# Tuning a minibinder against an HxlR-type helix-turn-helix protein

The target is an HTH hxlR-type domain-containing protein from Actinomycetota, or possibly one domain of it. Its binding site is a largely helical surface, with a hydrophobic middle flanked by charged side chains.

Target sequence: MDLMQNTAGPAFLADCPTRLSTEILADKWSALVLFGLSQRPRRHGELIEAIGGISRKVLTQTLRRLQQYGLIERDAETARQVEYRLTDLGQTLIEPIEVLTSWARDHGAAVADFQEAAEAGSAGGPPRDVPEVADGAGEPTRHGSARSST

The binder is a 67-residue minibinder that meets this site mainly through its third helix.

Starting binder sequence: SESEYREAEEEAREAIRRGDYERAERILEFFDEEARRAEESGEEEKASFLDLIFLTLYIDLLRAKAR

A model of the two together, with the target as the first chain:
Amino acid sequence: MDLMQNTAGPAFLADCPTRLSTEILADKWSALVLFGLSQRPRRHGELIEAIGGISRKVLTQTLRRLQQYGLIERDAETARQVEYRLTDLGQTLIEPIEVLTSWARDHGAAVADFQEAAEAGSAGGPPRDVPEVADGAGEPTRHGSARSST
Amino acid sequence: SESEYREAEEEAREAIRRGDYERAERILEFFDEEARRAEESGEEEKASFLDLIFLTLYIDLLRAKAR
Repeated sequence: MDLMQNTAGPAFLADCPTRLSTEILADKWSALVLFGLSQRPRRHGELIEAIGGISRKVLTQTLRRLQQYGLIERDAETARQVEYRLTDLGQTLIEPIEVLTSWARDHGAAVADFQEAAEAGSAGGPPRDVPEVADGAGEPTRHGSARSST
Repeated sequence: SESEYREAEEEAREAIRRGDYERAERILEFFDEEARRAEESGEEEKASFLDLIFLTLYIDLLRAKAR
């Protein structure tokens, strides 16, 4: 099957939102490029400087893809200073990106705490054999049969 | 451990606040490497979580550098 024909052509604009929600939000480099351009238009070299860790190859591929989706455009009015900038459509993705990253900031520790508790206390079910103090019946006088096997 | 990631994230945010962008970038590299390692181990949820931390921190860094 020739999958490349399914991705060519501007006629796919009707499919952009579906592909964008999957591909853009799953790709940290696309999100960072869009955010950097929301601050101001930038040249390719300026984006490399702003987003440390992105290679020139990855940035070029990212810019091409975002341009194909209509999220950015090249401003070549001066042939010597090609800049990229967000389109109106590209701007609409900034808030979703910020919402997602705010969720990660606000709730990432809770997820990490849950995972730590699950690993450490994999007894899972009843947190504590709370139970019966488990250990049968008991009160402040405990004596060694504290193994809880339930 | 996940508490280790939380400590690293807080350190990166502190470094960003004080303008120590080199330190912030080193911590960002750590998250990127950890996410890649998690992907190689098949830990998809962990890798996605680490990538979100990376993205969040880098957005904070870009905001700070733009001031």

All structures and binding effects here are computed, and none has been measured. Each variant is compared with the parent sequence, the best design up to that point. Substitutions are always in the binder, and target residues are identified as such.

## Tyr58 to Ile

Tyr58, in helix 3, rests against target Leu32, Ile51 and Gly52 and hydrogen-bonds to that glycine's backbone. Does the isoleucine variant still hold onto the target as well as before?

No, it is predicted to hold far less well, and no reliable binding pose emerges. Isoleucine branches close to the backbone and may fit this spot poorly.

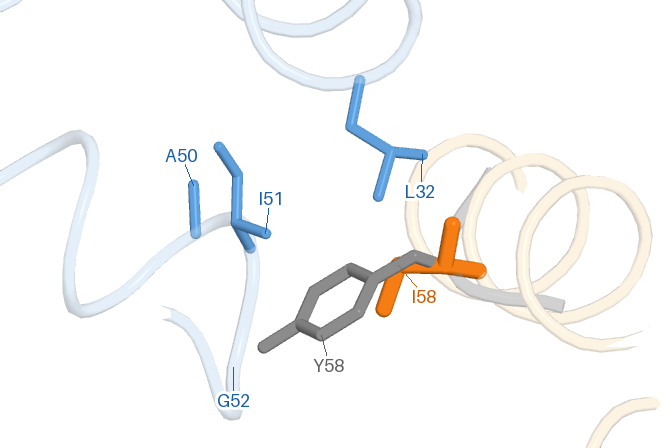
Tyr58 to Ile near target Leu32, Ile51 and Gly52, with the old side chain gray, the new one orange and target residues blue. Here and below, any dashes link polar atoms that lie close in one sampled model; the text counts only contacts that most of the models share.

## Ser3 to Pro and Ile59 to Phe

Ser3, in helix 1, has no steady partner, while Ile59 in helix 3 touches target Phe35 and Thr101. Could proline and phenylalanine here boost binding?

No, they are predicted to reduce it greatly, leaving the binder's placement uncertain. The ring may crowd the interface or proline may disturb helix 1, but their effects cannot be separated.

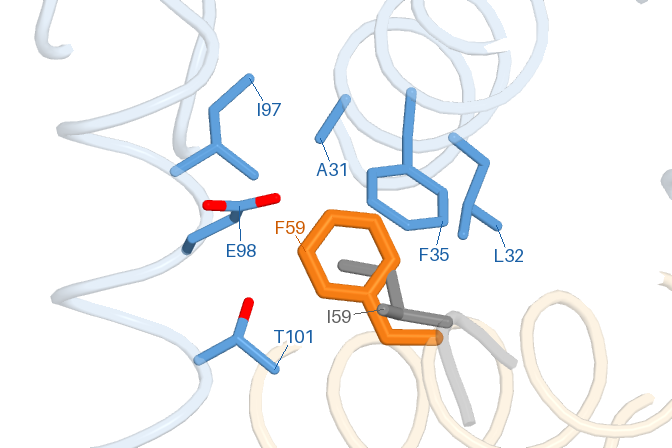
Ile59 to Phe near target Phe35 and Thr101.

## Ala66 to Val

Ala66, at the end of helix 3, only grazes target Gln39. Would you expect valine to improve, impair or maintain binding?

It is expected to impair binding, and no convincing complex forms. So light a contact does little to explain the loss.

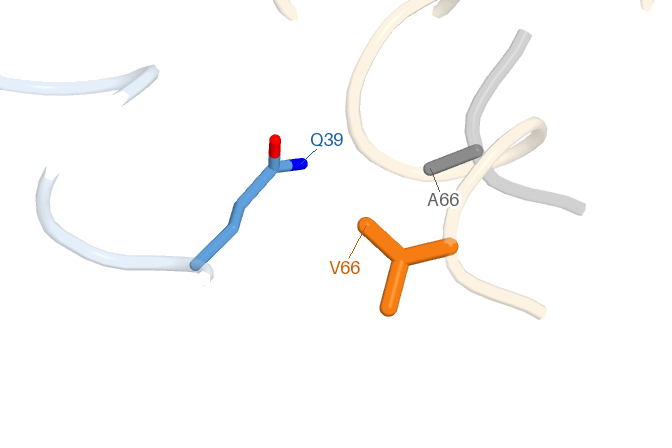
Ala66 to Val beside target Gln39.

## Asp51 to Phe and Tyr58 to Lys

Asp51, in helix 3, forms a salt bridge with target Lys28, and Tyr58 covers target Leu32 and Ile51. Would phenylalanine and lysine in their places compromise the binder's hold?

Yes, the modelled hold weakens, with no settled pose. Breaking a charge pair and bringing a charge to a hydrophobic patch could each contribute.

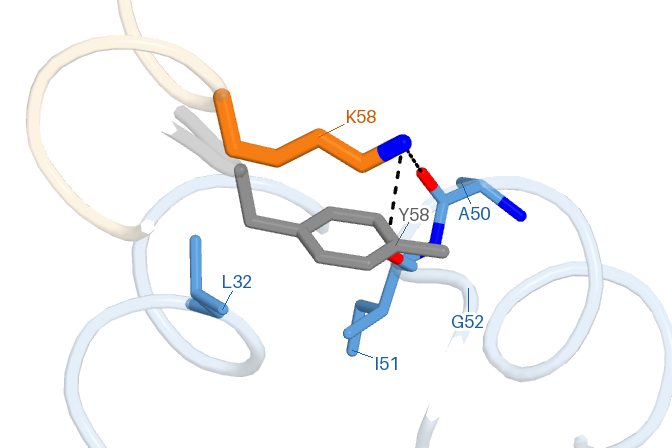
Tyr58 to Lys near target Leu32, Ile51 and Gly52.

## Arg6 to Met

Arg6, in helix 1, touches target Ala109 and pairs with target Asp113. Does the methionine variant hold on as well as before?

Yes, about as well, according to the prediction. The pose shifts and Met6 merely brushes target Ala109, suggesting that the salt bridge is dispensable. The parent sequence stays unchanged.

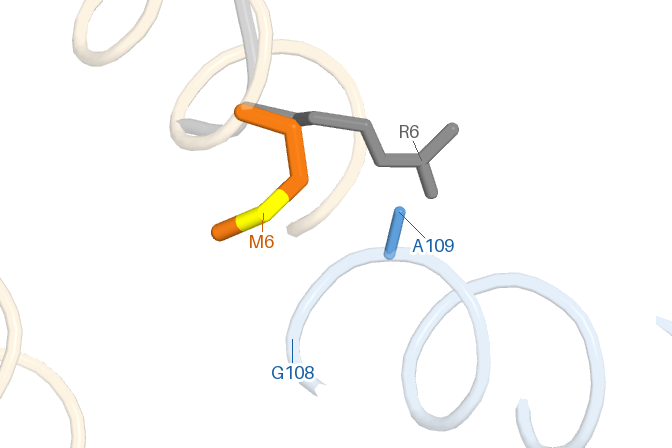
Arg6 to Met near target Gly108 and Ala109, with the old binder overlaid on the new pose.

## Phe54 to Pro and Ala66 to Gly

Phe54, in helix 3, lies against target Lys28, Trp29 and Leu32, while Ala66 skims target Gln39. Could proline and glycine here strengthen binding?

No, predicted binding falls and the pose is uncertain. An aromatic contact is removed and both new residues tend to destabilize helices, so several causes are plausible.

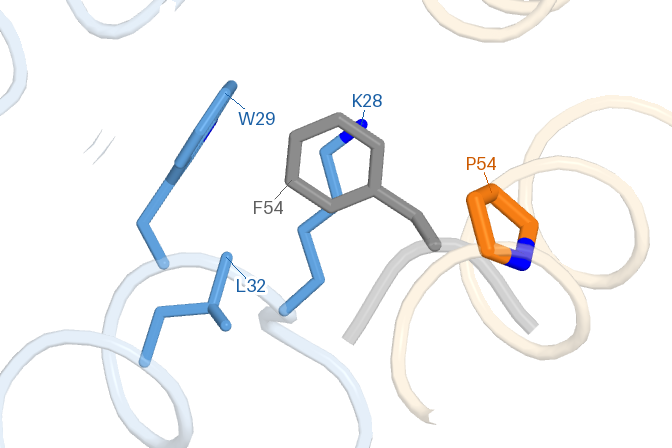
Phe54 to Pro near target Lys28, Trp29 and Leu32.

## Leu62 to Ile

Leu62, in helix 3, nestles against target Phe35 and Ala50, and its backbone hydrogen-bonds to target Gln39. Is isoleucine likely to improve, impair or maintain binding?

It is predicted to impair binding severely, with no dependable pose. The two side chains are equal in size, so shape or helix preference probably matters.

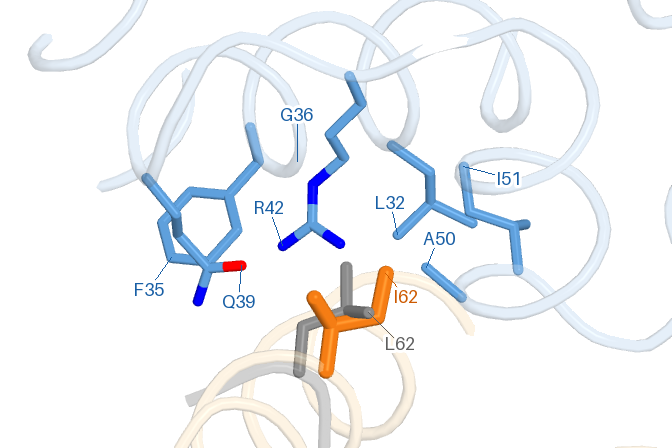
Leu62 to Ile near target Phe35, Gln39 and Ala50, with the variant overlaid on the earlier pose.

## Leu55 to Tyr

Leu55 sits midway along helix 3, against target Ala31, Leu32 and Thr101. Would tyrosine compromise the hold?

Yes, the computed hold is far weaker, and the binder finds no clear seat. A large ring with a polar tip may not fit this mostly hydrophobic space.

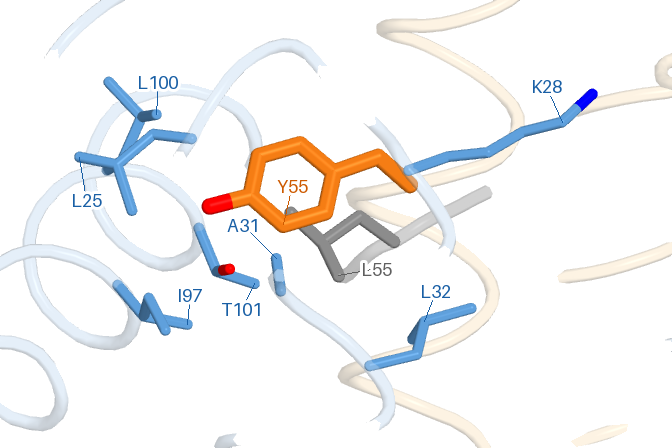
Leu55 to Tyr near target Ala31, Leu32 and Thr101.

## Asp60 to Tyr

Asp60, in helix 3, makes a salt bridge with target Arg105. Does the tyrosine variant grip the target as well as its parent sequence?

No, its predicted grip is much poorer and its pose unresolved. Binder Arg13 and Arg63 also lie near that target arginine, so the aspartate may offset repulsion among the positive charges.

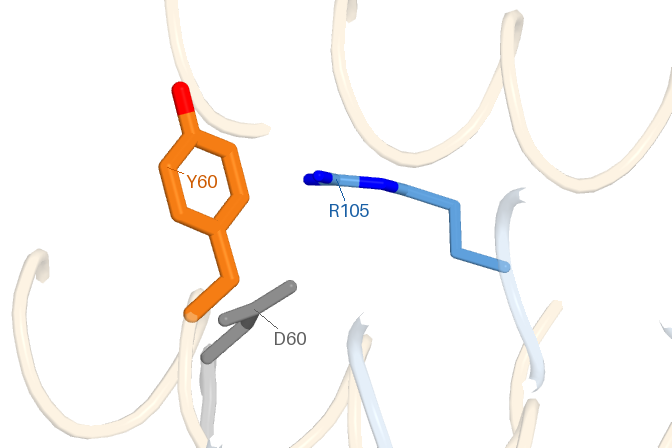
Asp60 to Tyr beside target Arg105.

## Asp32 to Ile and Asp51 to Glu

Asp32 in helix 2 and Asp51 in helix 3 both pair with target Lys28. Could isoleucine and glutamate here boost binding?

No, modelled binding drops sharply, without a trustworthy pose. One carboxylate disappears and the other moves onto a longer side chain, and either change could upset the pairing.

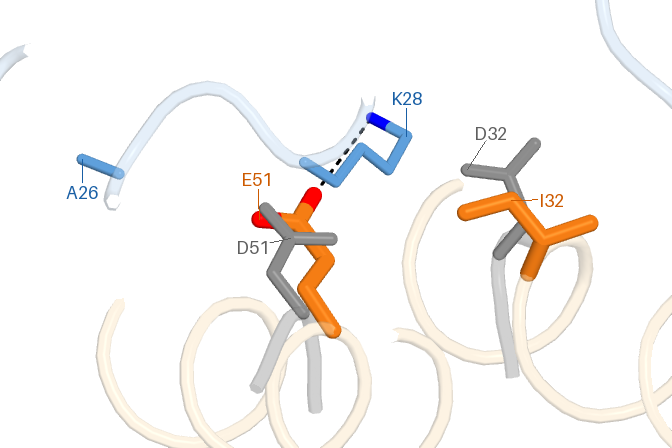
Asp32 to Ile and Asp51 to Glu near target Ala26 and Lys28.

## Ala38 to Lys and Leu52 to Met

Ala38, in helix 2, makes no lasting target contact, while Leu52 in helix 3 meets target Leu100 and Ala104. Do you expect lysine and methionine to improve, impair or maintain binding?

They are predicted to improve it, and both enter the parent sequence. The pose shifts, with Met52 touching only target Ala104 and Lys38 still lacking a steady partner. These contacts do not explain the gain, and neither substitution can be credited alone.

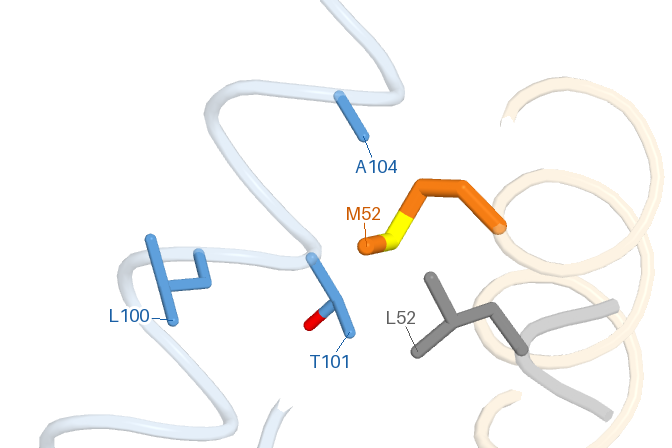
Leu52 to Met near target Leu100, Thr101 and Ala104.

## Phe54 to His

Phe54 still spans target Lys28, Trp29 and Leu32. Would histidine loosen the binder's hold?

Yes, a looser hold is predicted. In a shifted pose, His54 hydrogen-bonds to target Lys28 and touches target Trp29, but loses target Leu32. The polar bond apparently does not repay the lost hydrophobic contact.

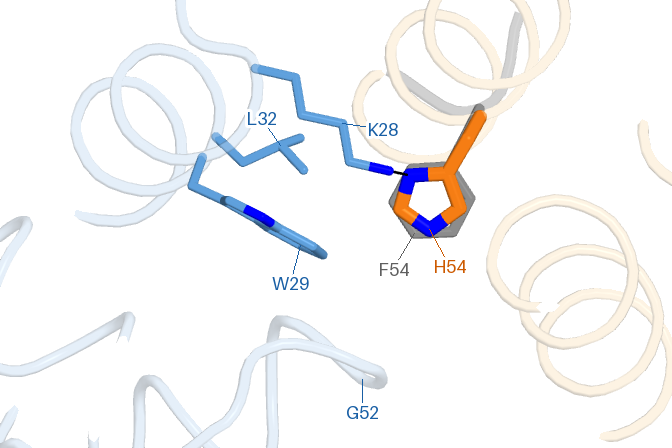
Phe54 to His near target Lys28, Trp29 and Leu32.

## Glu2 to Asn

Glu2, at the start of helix 1, now only just reaches target Glu116. Does the asparagine variant hold on as well as before?

Yes, and it is predicted to hold even better, so Asn2 joins the parent sequence. The pose shifts, and Asn2 rests on target Ala112 and hydrogen-bonds to its backbone. A neutral amide may suit the acidic surroundings of target Asp113 and Glu116 better than another negative charge.

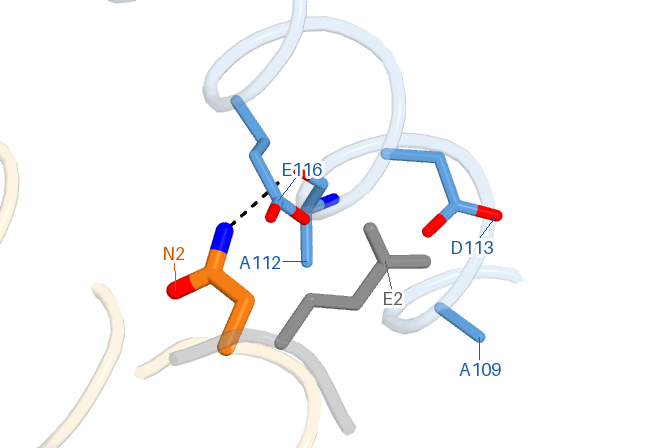
Glu2 to Asn near target Ala112, Asp113 and Glu116.

## Asp51 to Phe and Asp60 to Gln

These aspartates pair with target Lys28 and Arg105, respectively. Could phenylalanine and glutamine strengthen binding?

No, computed binding is far weaker, and no credible pose appears. Neither replacement can form a salt bridge, which probably accounts for the loss, though each one's share is unknown.

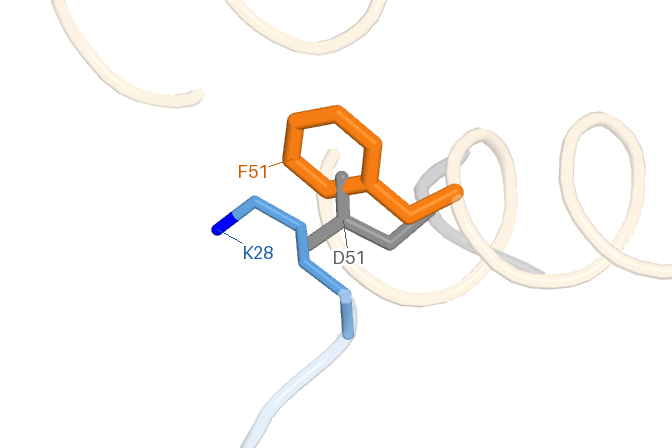
Asp51 to Phe beside target Lys28.

## Tyr58 to Gly

In the current parent sequence, Tyr58 contacts target Leu32 and Ile51 and hydrogen-bonds to the backbone of target Ala50 and Gly52. Would glycine improve, impair or maintain binding?

It is predicted to improve binding, and Gly58 is carried forward. Glycine itself hardly reaches target Leu32, but binder Leu62 gains contact with target Gly36, and binder Lys65 hydrogen-bonds to the backbone of target Glu49 and Ala50. Removing the side chain may let this end of helix 3 settle closer. Isoleucine and lysine, tried in an earlier parent sequence, would not have freed that room.

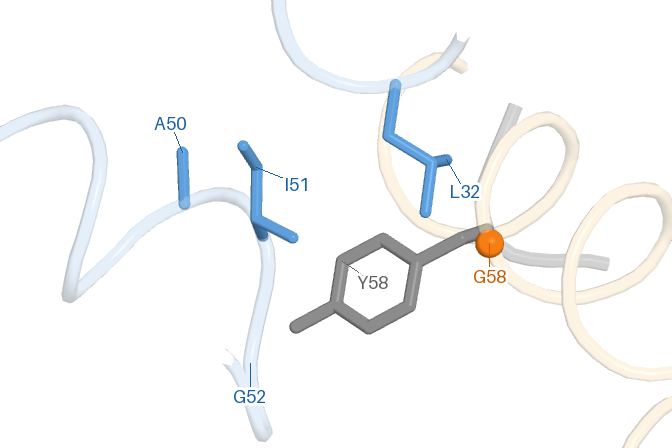
Tyr58 to Gly near target Leu32, Ala50, Ile51 and Gly52.

## Leu55 to His and Leu62 to Met

Leu55 meets target Ala31, Leu32 and Thr101, and Leu62 meets target Phe35, Gly36 and Ala50. Would histidine and methionine here compromise the hold?

Yes, the predicted hold weakens greatly. The pose shifts, His55 only brushes target Lys28 and Leu32, and binder Lys65 loses its hydrogen bonds. Met62 keeps most of leucine's contacts, so the polar ring at position 55 is the likelier cause, although it is not tested alone.

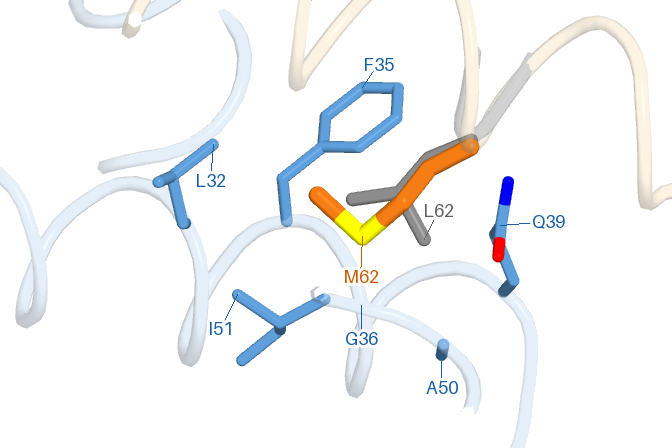
Leu62 to Met near target Leu32, Phe35, Gln39 and Ala50, with the old binder overlaid on the new pose.

## Asp51 to Tyr

Asp51 both leans on target Lys28 and pairs with its charge. Does the tyrosine variant hold on equally well?

No, it is predicted to hold far less well. Tyr51 still touches the lysine and binder Arg6 regains contact with target Ala109, but the salt bridge is gone. Negative charge seems to be what counts here.

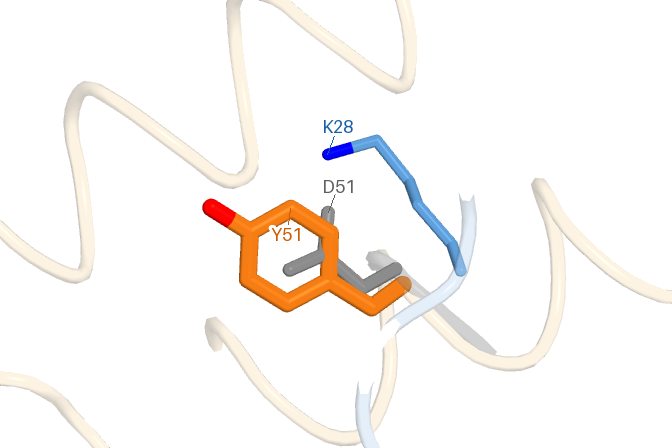
Asp51 to Tyr beside target Lys28.

## Phe54 to Glu

The Phe54 ring lies across target Lys28, Trp29 and Leu32. Could glutamate boost binding?

No, it is expected to reduce binding. Glu54 forms a salt bridge with the lysine but gives up the tryptophan and leucine. As with histidine, a polar interaction appears to be a poor trade for hydrophobic coverage.

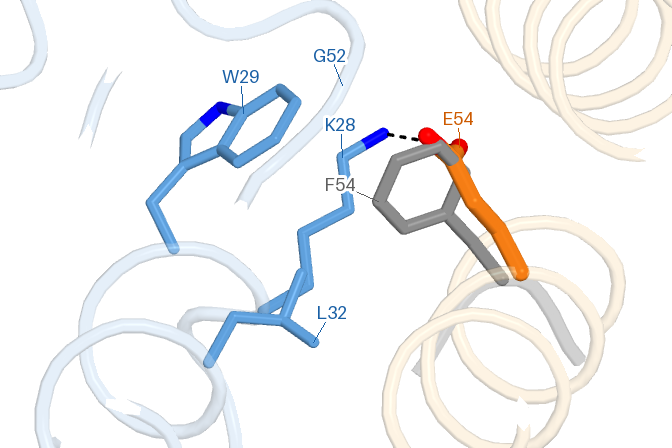
Phe54 to Glu near target Lys28, Trp29 and Leu32.

## Arg6 to Lys

Arg6 pairs with target Asp113 in the parent sequence. Is lysine likely to improve, impair or maintain binding?

It is predicted to roughly maintain binding, and the parent sequence keeps Arg6. The pose shifts and Lys6 has no consistent partner, again suggesting that this salt bridge adds little.

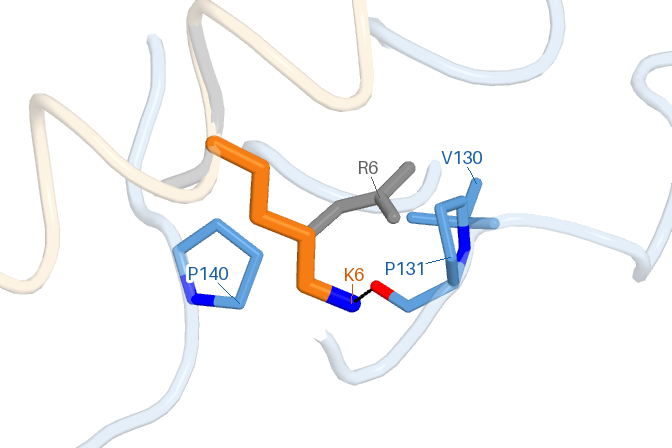
Arg6 to Lys with target Val130, Pro131 and Pro140, the old binder overlaid on the new pose.

## What this target wants from a binder

The best design overall combines Glu2 to Asn, Ala38 to Lys, Leu52 to Met and Tyr58 to Gly. It is predicted to bind far better than the starting design, and its interface is modelled with confidence.

Final binder sequence: SNSEYREAEEEAREAIRRGDYERAERILEFFDEEARRKEESGEEEKASFLDMIFLTLGIDLLRAKAR

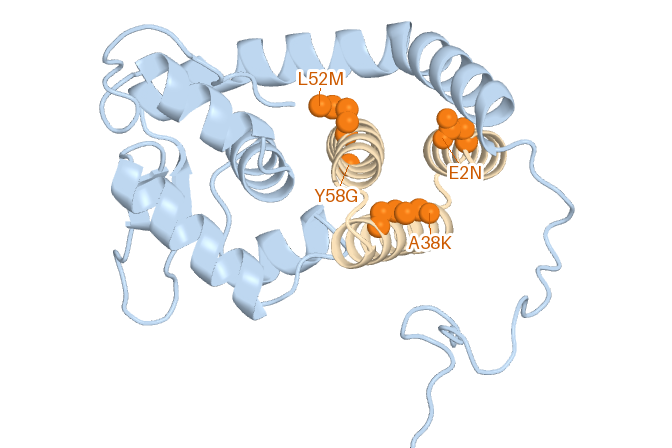
The final complex, with the target pale blue, the binder pale orange and side chains that differ from the start as orange spheres.

The predictions favor a closely fitted hydrophobic face on helix 3. Binder Phe54, Leu55, Ile59 and Leu62 cover the surface around target Trp29, Leu32 and Phe35. Beside this face they favor aspartates, with Asp51 meeting target Lys28 and Asp60 meeting target Arg105. Binder Asp32 also pairs with the lysine, though its own contribution is not isolated.

They also favor glycine at position 58, which seems to let nearby residues reach the target, and neutral asparagine at position 2, beside an acidic stretch. Lys38 and Met52 are supported only as a pair, while position 6 tolerates both methionine and lysine.

The predictions argue against removing the charge at position 51 or 60, making position 54 polar, or placing side chains that branch near the backbone at 58, 62 or 66. Rings at 55 and 59 also look unfavorable, although only tyrosine at 55 is tested on its own.